# Side-chain swaps in a minibinder against a Sel1 repeat protein

The binder covered a mostly helical surface on a Sel1 repeat family protein from a Deltaproteobacteria bacterium. This surface ran from a loop and helix near the target's N terminus, across an acidic patch, to helices bearing aromatic and basic side chains. All structures and binding outcomes here came from a predictive model, and none was measured experimentally.

Target sequence: MKARKDLINCLKKRDILNNNGIEDRVLIEYGSGFFEMELYNDAIDFFEKANYEDGLKSIKDLAIDAGDLFLYKRCCKALNIKEDKNELIKLAENAKEAGKLTFASQAYTELGDKEKAQALKTALTEDSEVVGQA

Starting binder, 84 residues: MKNYTKKEVEKIIEELAKLVEKNEGKKSEKIQLELNSALNSLSWMVGNEDFSDDLIIEYLKDKAKKRGKTVEKYLEDLVEEAKN

A model of the two together, with the target as the first chain:
């Protein structure tokens, strides 16, 4: 799918998304342009309107790898799917590795793993105390 | 370290949105794109009733860290860019 870079101007984004006469192919081109710029939340708007599942799944995978719980939830909502247990586990582990302990704790809470979620909340308190060490 | 509430972030987003709309077309295409994208992400984040203050702060820390900034500096810079 070729990216449509000539229309990445954010002034036109709202006009395009509000125009119900625009073909899905054109919406995907706009979304792909945002995707190439790593502006994934903007890409989701276009891919969702076009029902472009492959694009949304690609962003979902990026969110899992980055431990980005917000982006992950936005993709699942746009795909109209339930959050997958295996995906949440991987996201939580990636978030923990990246130091995003609140995202990891929330992901484990949603998985029903209260012990891991609580351990991360305790680590957040201790990590806050350690931050001042050079 | 300043603890932002969801309501405080919402007020900053409202100010940012007004400035971005007011100064629409007066900025480089790259800067305008970055401002509108940040506004989109922040608005979706605070508009979700399921997200606590802690999750909102974690998101902001992630964005600021990628830019080598504190959350306070990140938000201040966004507003300042929107003004000019």
């Amino acid at each position: 799918m070729k990216a449509r870079k000539d229309l990445i101007n954010c002034l036109k984004k709202r006009d395009i998304l509000n125009n119900n006469g625009i073909e899905d192919r054109v919406l995907i081109e706009y979304g792909s342009g945002f995707f190439e710029m790593e502006l994934y939340n903007d890409a989701i708007d276009f891919f969702e309107k076009a029902n472009y599942e492959d694009g949304l799944k690609s962003i979902k995978d990026l969110a899992i790898d980055a431990g980005d719980l917000f982006l992950y939830k936005r993709c699942c909502k746009a795909l109209n799917i339930k959050e997958d247990k295996n995906e949440l586990i991987k996201l939580a582990e990636n978030a923990k590795e990246a130091g995003k302990l609140t995202f990891a704790s929330q992901a484990y809470t949603e998985l029903g793993d209260k012990e891991k979620a609580q351990a991360l909340k305790t680590a957040l308190t201790e990590d806050s105390e350690v931050v001042g060490q050079a | 370290m300043k603890n932002y509430t969801k309501k405080e972030v919402e007020k900053i987003i409202e100010e940012l949105a007004k400035l971005v709309e007011k100064n629409e077309g007066k900025k480089s295409e790259k800067i305008q794109l970055e401002l509108n994208s940040a506004l989109n992400s922040l608005s979706w984040m605070v508009g979700n009733e399921d997200f606590s203050d802690d999750l909102i702060i974690e998101y902001l820390k992630d964005k600021a860290k990628k830019r080598g900034k504190t959350v306070e500096k990140y938000l201040e810079d966004l507003v300042e860019e929107a003004k000019n």

Each mutant was built on the best design up to that point, called the reference, and compared with it.

## Helix 2 and its neighbors

The first mutant changed binder Asn36 to Ser and Ile56 to Leu. Asn36, on helix 2, had rested against target Cys10, while Ile56, on helix 3, had grazed target Phe70. Predicted affinity was about maintained, and the reference stayed. Ser36 kept the Cys10 contact and added a hydrogen bond to its backbone, whereas Leu56 made no lasting contact. A small side chain apparently fitted at 36.

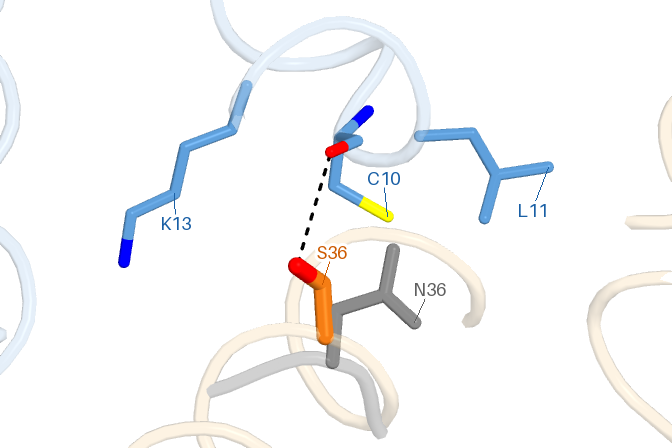
Binder Asn36 to Ser beside target Cys10, Leu11 and Lys13, with the old side chain gray, the new one orange and target residues blue. In every panel, a dashed line is a polar contact in that particular model; the text follows the consensus of the predictions, so the two can differ.

The next mutant combined binder Glu24 to Lys, Leu33 to Tyr and Asn36 to Phe. Glu24, on helix 1, had touched target Leu11, and Asn36 had touched Cys10. Leu33 had nestled among target Ile8, Phe34, Met37 and Leu39. In the model, these swaps appeared to leave the binder worse at binding, and they were dropped. No reliable pose emerged, so crowding by the new rings was only a possible explanation.

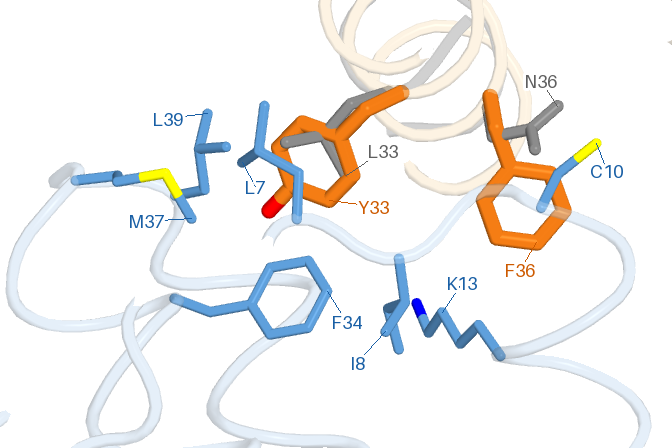
Binder Leu33 to Tyr and Asn36 to Phe near target Ile8, Cys10, Phe34, Met37 and Leu39.

Binder Ser37 to Arg, Trp44 to Phe and Tyr59 to Gln were tested together. Ser37 had touched target Leu39 and hydrogen-bonded to Asp42, Trp44 had lain against target Lys73 and Arg74, and Tyr59 against Phe70. The swaps were predicted to make a weaker binder and were discarded. The model could not place this mutant with confidence. Arginine may have been too long for the serine's site, or Phe70 may have needed a ring at binder position 59.

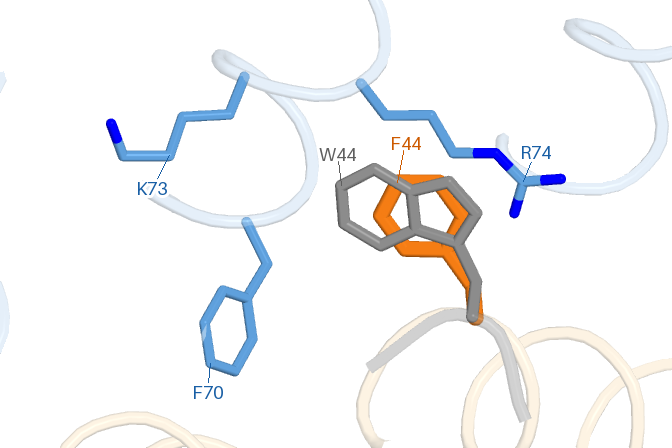
Binder Trp44 to Phe, laid onto the reference pose, with target Phe70, Lys73 and Arg74.

Another mutant changed binder Leu33 to Tyr in the target's hydrophobic cluster and Asn36 to Tyr beside target Cys10. By the model's reckoning, it bound more weakly than the reference, which was retained. Its pose was again uncertain. Rings at both 33 and 36 had now twice accompanied a loss, suggesting limited room at one or both sites.

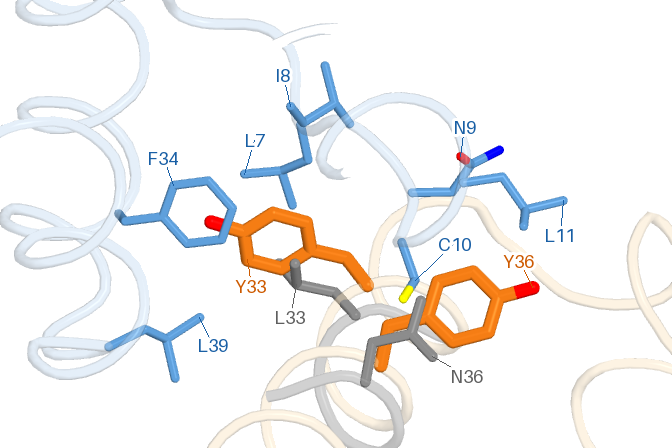
Binder Leu33 to Tyr and Asn36 to Tyr near target Ile8, Cys10, Phe34 and Leu39.

The same sites then received Leu33 to Ile and Asn36 to Gly, along with Asp50 to Glu in a binder loop that position had not used for any steady contact. This mutant was expected to bind more avidly and became the reference. Ile33 settled against target Leu7 and Ile8, Gly36 only brushed Cys10 and Asp42, and Glu50 just reached Lys77. Binder Gln32 also gained a hydrogen bond to target Asn9. Compact side chains may have let helix 2 sit better against the target's loop, although no swap was tested alone.

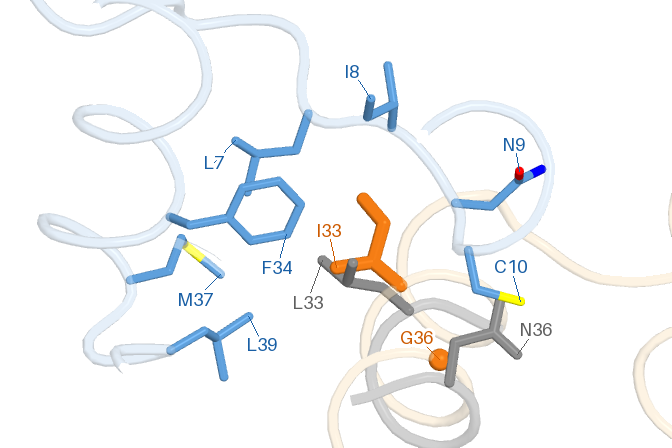
Binder Leu33 to Ile and Asn36 to Gly with target Leu7, Ile8, Asn9 and Cys10.

## Helix 3 and the target's Phe70 region

Binder Tyr59 to His was combined with Lys63 to Glu and Glu76 to Asp. Tyr59 had leaned on target Phe70, while the other two, on helices 3 and 4, had no persistent target contact. Computed affinity improved, and all three were carried forward. His59 still met Phe70, Glu63 and Asp76 remained out of contact, and binder Ser41 lost its hydrogen bond to target Asn41. These contacts did not explain the gain.

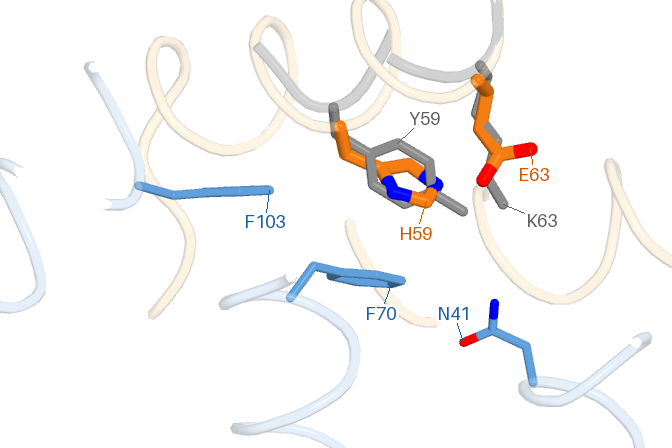
Binder Tyr59 to His and Lys63 to Glu with target Asn41, Phe70 and Phe103.

Binder Glu21 to Tyr and Glu58 to Asp followed. Glu21, on helix 1, had touched target Leu11. Glu58, on helix 3, had lain against target Lys100, Thr102 and Phe103 and hydrogen-bonded to the backbone of Leu101, Thr102 and Phe103. In the model, the pair appeared to leave binding about the same, so the reference stood. Tyr21 touched Cys10 as well as Leu11, while binder His59 lost Phe70. Asp58 kept the backbone bonds and added a further bond to Thr102. Either acid could plausibly serve here, since carboxylates readily accept hydrogen bonds from backbone NH groups near the start of a helix.

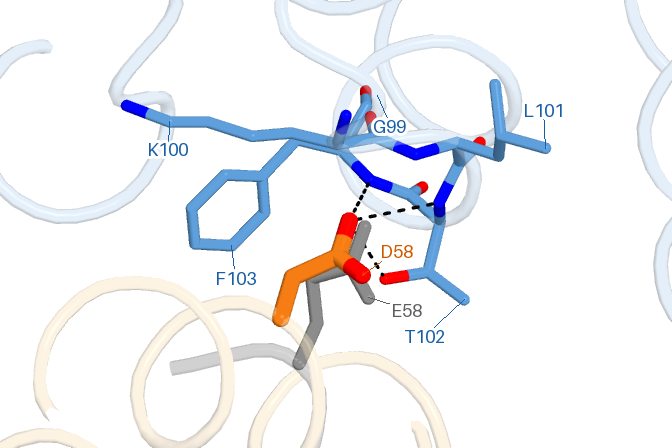
Binder Glu58 to Asp against target Lys100, Leu101, Thr102 and Phe103.

## Helices 1 and 2 along the target's N-terminal half

On helix 2, binder Gln32 was changed to Leu and Ser41 to Ala. Gln32 had by then only skimmed target Asn9, and Ser41 had touched target Asn41 and Phe70. The swaps were predicted to give a stronger binder, which became the reference. Leu32 rested on Asn9 and Ala41 on Phe70. Binder Glu29 gained a hydrogen bond to Asn9, and binder Asn40 now met target Asn41 and bonded to its backbone. Leucine and alanine both favor helices, so they may have steadied helix 2 while offering nonpolar contact.

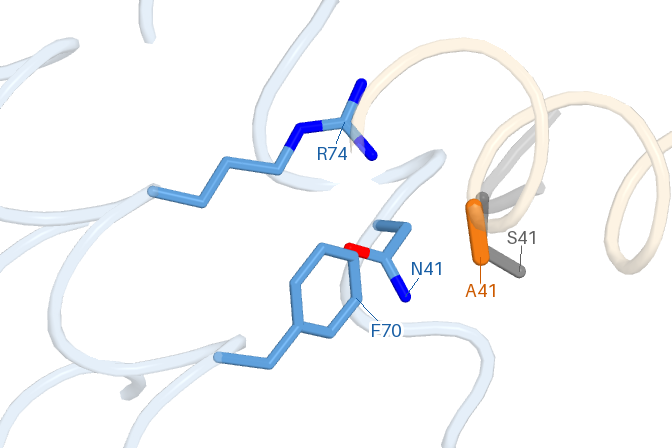
Binder Ser41 to Ala with target Asn41, Phe70 and Arg74.

The next pair was binder Glu24 to Lys, at the contact with target Leu11, and Lys27 to Ile, at a loop position with no regular target contact. The mutant was expected to bind more tightly by the model's reckoning, and both swaps were kept. Lys24 still touched Leu11 and Ile27 stayed clear of the target, leaving the reason unclear. The result did suggest that Lys24 had not caused the earlier loss seen with Tyr33 and Phe36.

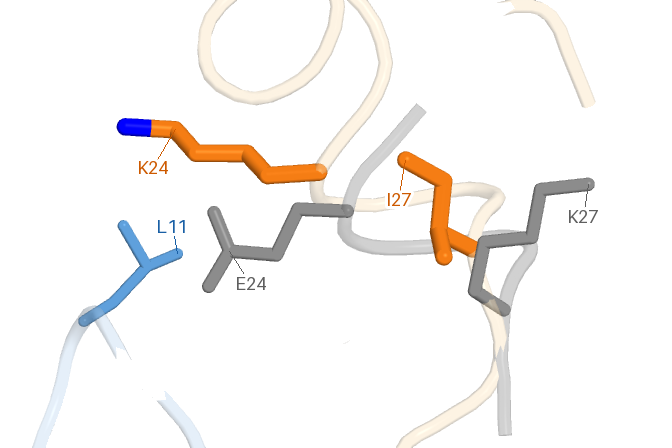
Binder Glu24 to Lys and Lys27 to Ile with target Leu11.

## The target's basic helix and Lys100 segment

Binder Trp44 to Gln was paired with Glu58 to Tyr. Trp44 had spanned target Phe70, Arg74 and Lys77, and Glu58 had bonded to the target backbone from Leu101 to Phe103. This mutant was expected to bind far less avidly and was set aside. Gln44 hydrogen-bonded to target Asp45 but lost Lys77. Tyr58 kept the surface contacts without the backbone bonds, and binder Asn40 lost its bonds to target Asn41 and Arg74. Losing the broad ring, the carboxylate or both probably accounted for the drop.

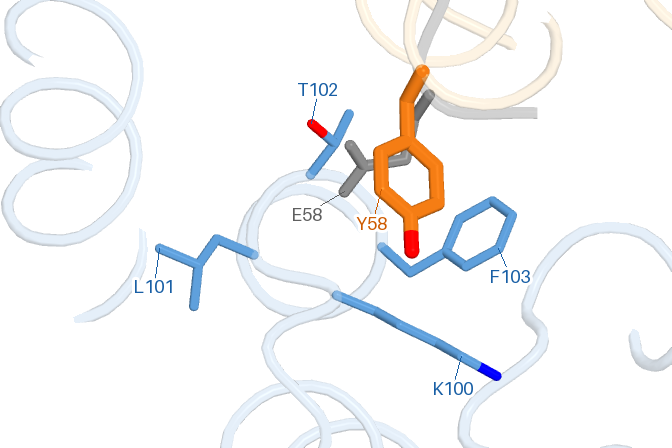
Binder Glu58 to Tyr against target Lys100, Leu101, Thr102 and Phe103.

Binder Ile33 to Met, Glu50 to Arg and Glu58 to Lys came next. Ile33 had touched target Leu7, Ile8 and Asn9. Glu50 had formed salt bridges with target Lys73 and Lys77, despite lying near Glu83, and Glu58 had held the Leu101 to Phe103 backbone. Predicted affinity worsened sharply, and the reference was unchanged. No dependable pose was obtained. Placing positive charges beside target lysines was a likely cause, though Met33 could also have contributed.

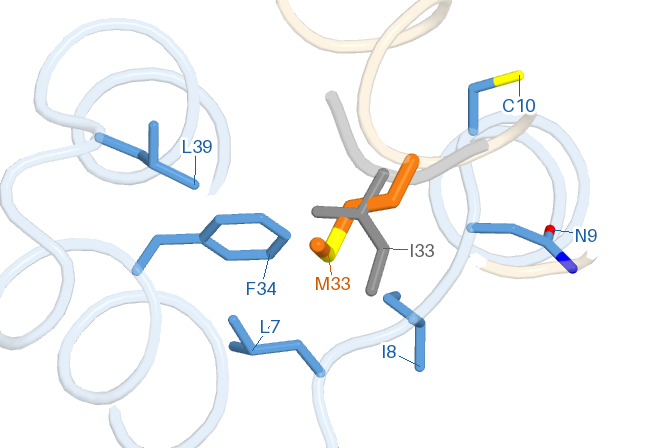
Binder Ile33 to Met near target Leu7, Ile8, Asn9, Phe34 and Leu39.

## The target's Cys10 helix

One mutant changed binder Glu21 to Leu and Gly36 to Arg. Glu21 had formed a salt bridge with target Arg14, and Gly36 had made glancing contact with target Cys10 and Asp42. In the model, the swaps appeared to leave the binder much worse at binding, and neither was kept. Leu21 made no stable contact. Arg36 pressed on Cys10, while binder Lys24 lost target Leu11 and binder Glu29 and Leu32 lost Asn9. Binder Glu50 also came near the like-charged target Glu110. The arginine may have pushed this end of the binder away, consistent with the other large residues tried at 36.

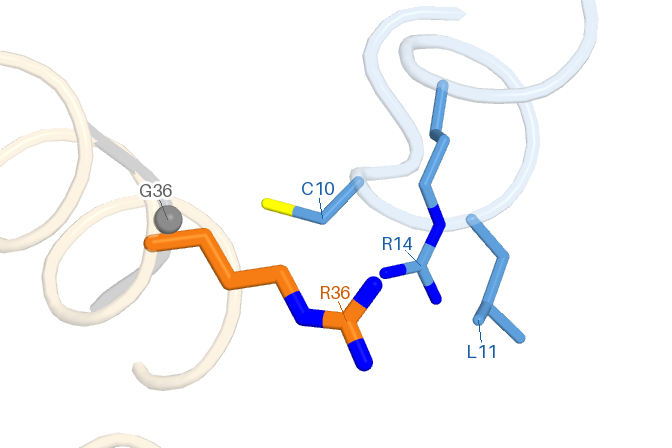
Binder Gly36 to Arg with target Cys10, Leu11 and Arg14.

## The central interface and the start of helix 3

Binder Ala41 to Met, Trp44 to Phe and Asp54 to Tyr were introduced together. Ala41 had sat against target Asn41 and Phe70, Trp44 against Phe70, Arg74 and Lys77, and Asp54 had brushed Thr102. The swaps were predicted to make a far weaker binder and were rejected. Each new residue kept its predecessor's partners. However, binder Asn40 lost hydrogen bonds to target Asn41 and Asp42, and binder Glu58 lost its bond to the Thr102 backbone. The larger Met41 may have wedged the surfaces apart.

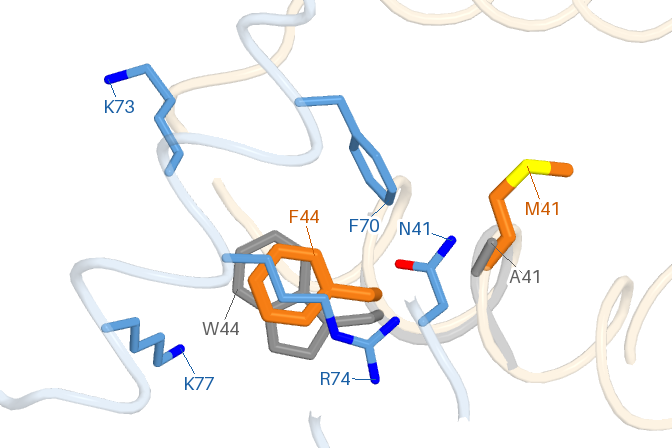
Binder Trp44 to Phe and Ala41 to Met with target Asn41, Phe70, Arg74 and Lys77.

Another mutant changed binder Glu21 to Asp, at the salt bridge with target Arg14, and Met45 to Gln, at a contact with target Phe70. By the model's reckoning, it bound much more weakly, so the reference remained. Asp21 no longer held Arg14, while Gln45 still touched Phe70. Binder Asn40 and Ala41 lost interactions with target Asn41, and binder Glu50 lost its bridge to Lys77. New contacts formed with target Leu69, Lys73 and Thr102. Aspartate may have been too short, or glutamine too polar beside the phenyl ring.

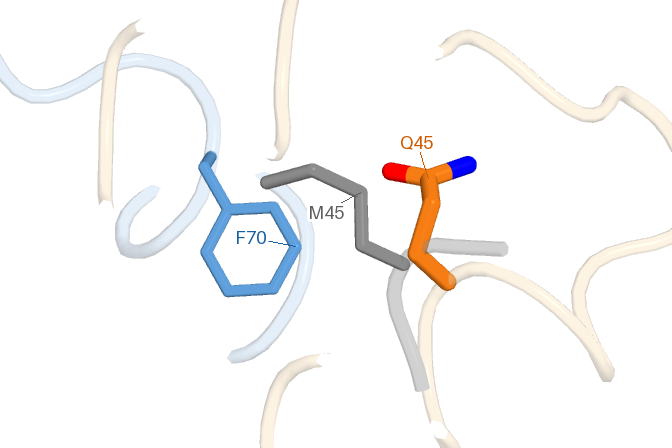
Binder Met45 to Gln against target Phe70.

Binder Trp44 to Gln was then combined with Asp54 to His and Glu58 to Phe. Trp44 had covered target Phe70, Arg74 and Lys77, Asp54 had grazed Thr102, and Glu58 had bonded to the neighboring target backbone. The mutant was expected to bind far less avidly and was not kept. Gln44 again lost Lys77, His54 still only grazed Thr102, and Phe58 made no backbone bonds. Binder Asn40 also lost its bond to target Arg74. This resembled the Gln44 and Tyr58 mutant, and again the positions could not be separated.

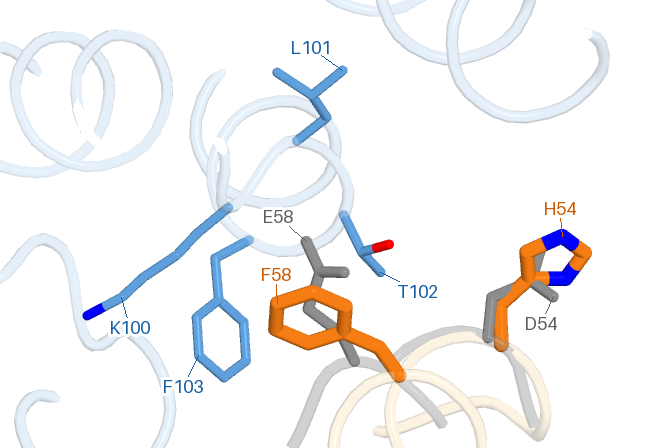
Binder Glu58 to Phe and Asp54 to His with target Lys100, Leu101, Thr102 and Phe103.

Binder Trp44 to Phe was also paired with Asp54 to Gln, altering the ring over target Phe70, Arg74 and Lys77 and the light contact with Thr102. Predicted affinity was roughly maintained, and the reference was retained. Both new residues kept those contacts, although binder Ala41 lost target Asn41. A smaller ring therefore seemed sufficient, pointing to the accompanying swaps in the earlier Phe44 mutants as the likelier causes of their losses.

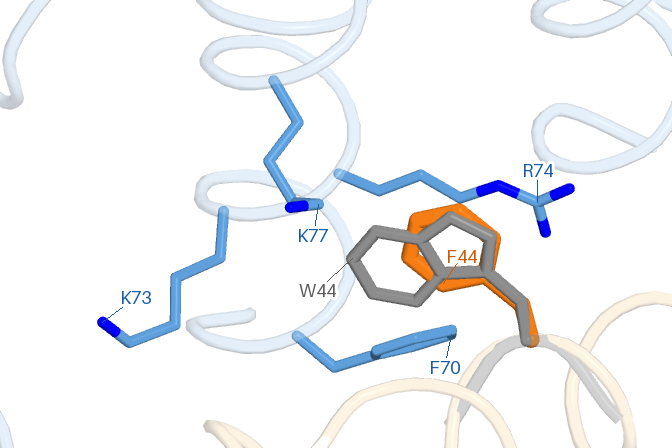
Binder Trp44 to Phe with target Phe70, Lys73, Arg74 and Lys77.

## What the predictions favored

The best design was the reference established by Glu24 to Lys and Lys27 to Ile. It also carried Leu32, Ile33, Gly36, Ala41, Glu50, His59, Glu63 and Asp76. Its interface was modelled with confidence, and it was predicted to bind far better than the starting design.

Final binder: MKNYTKKEVEKIIEELAKLVEKNKGKISEKILIELGSALNALSWMVGNEEFSDDLIIEHLKDEAKKRGKTVEKYLDDLVEEAKN

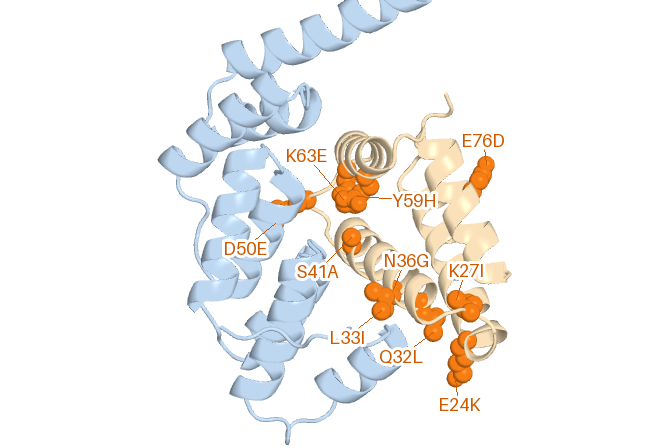
The whole final complex, with the target pale blue, the binder pale orange and side chains that differ from the start as orange spheres.

Because swaps came in groups, preferences at single positions remained inferences. Along the target's Leu7 to Cys10 stretch, the predictions favored aliphatic residues at binder positions 32 and 33 and a small one at 36. Binder Ser37 and Asn40, retained from the start, supplied hydrogen bonds to the acidic patch. Around target Phe70, the predictions favored a small nonpolar residue at binder position 41, methionine at 45 and rings at 44 and 59, with Phe51 alongside. Either tryptophan or phenylalanine served at 44.

The predictions also favored an acid at binder position 58, facing the target's Leu101 to Phe103 backbone, and glutamate at 50, facing Lys73 and Lys77. Glutamate at binder position 21 reached target Arg14, although tyrosine there had been tolerated in an earlier reference. They argued against bulk at binder positions 33, 36, 37 and 41, glutamine at 44 or 45, positive charge at 50 or 58, and an aromatic ring in place of the carboxylate at 58.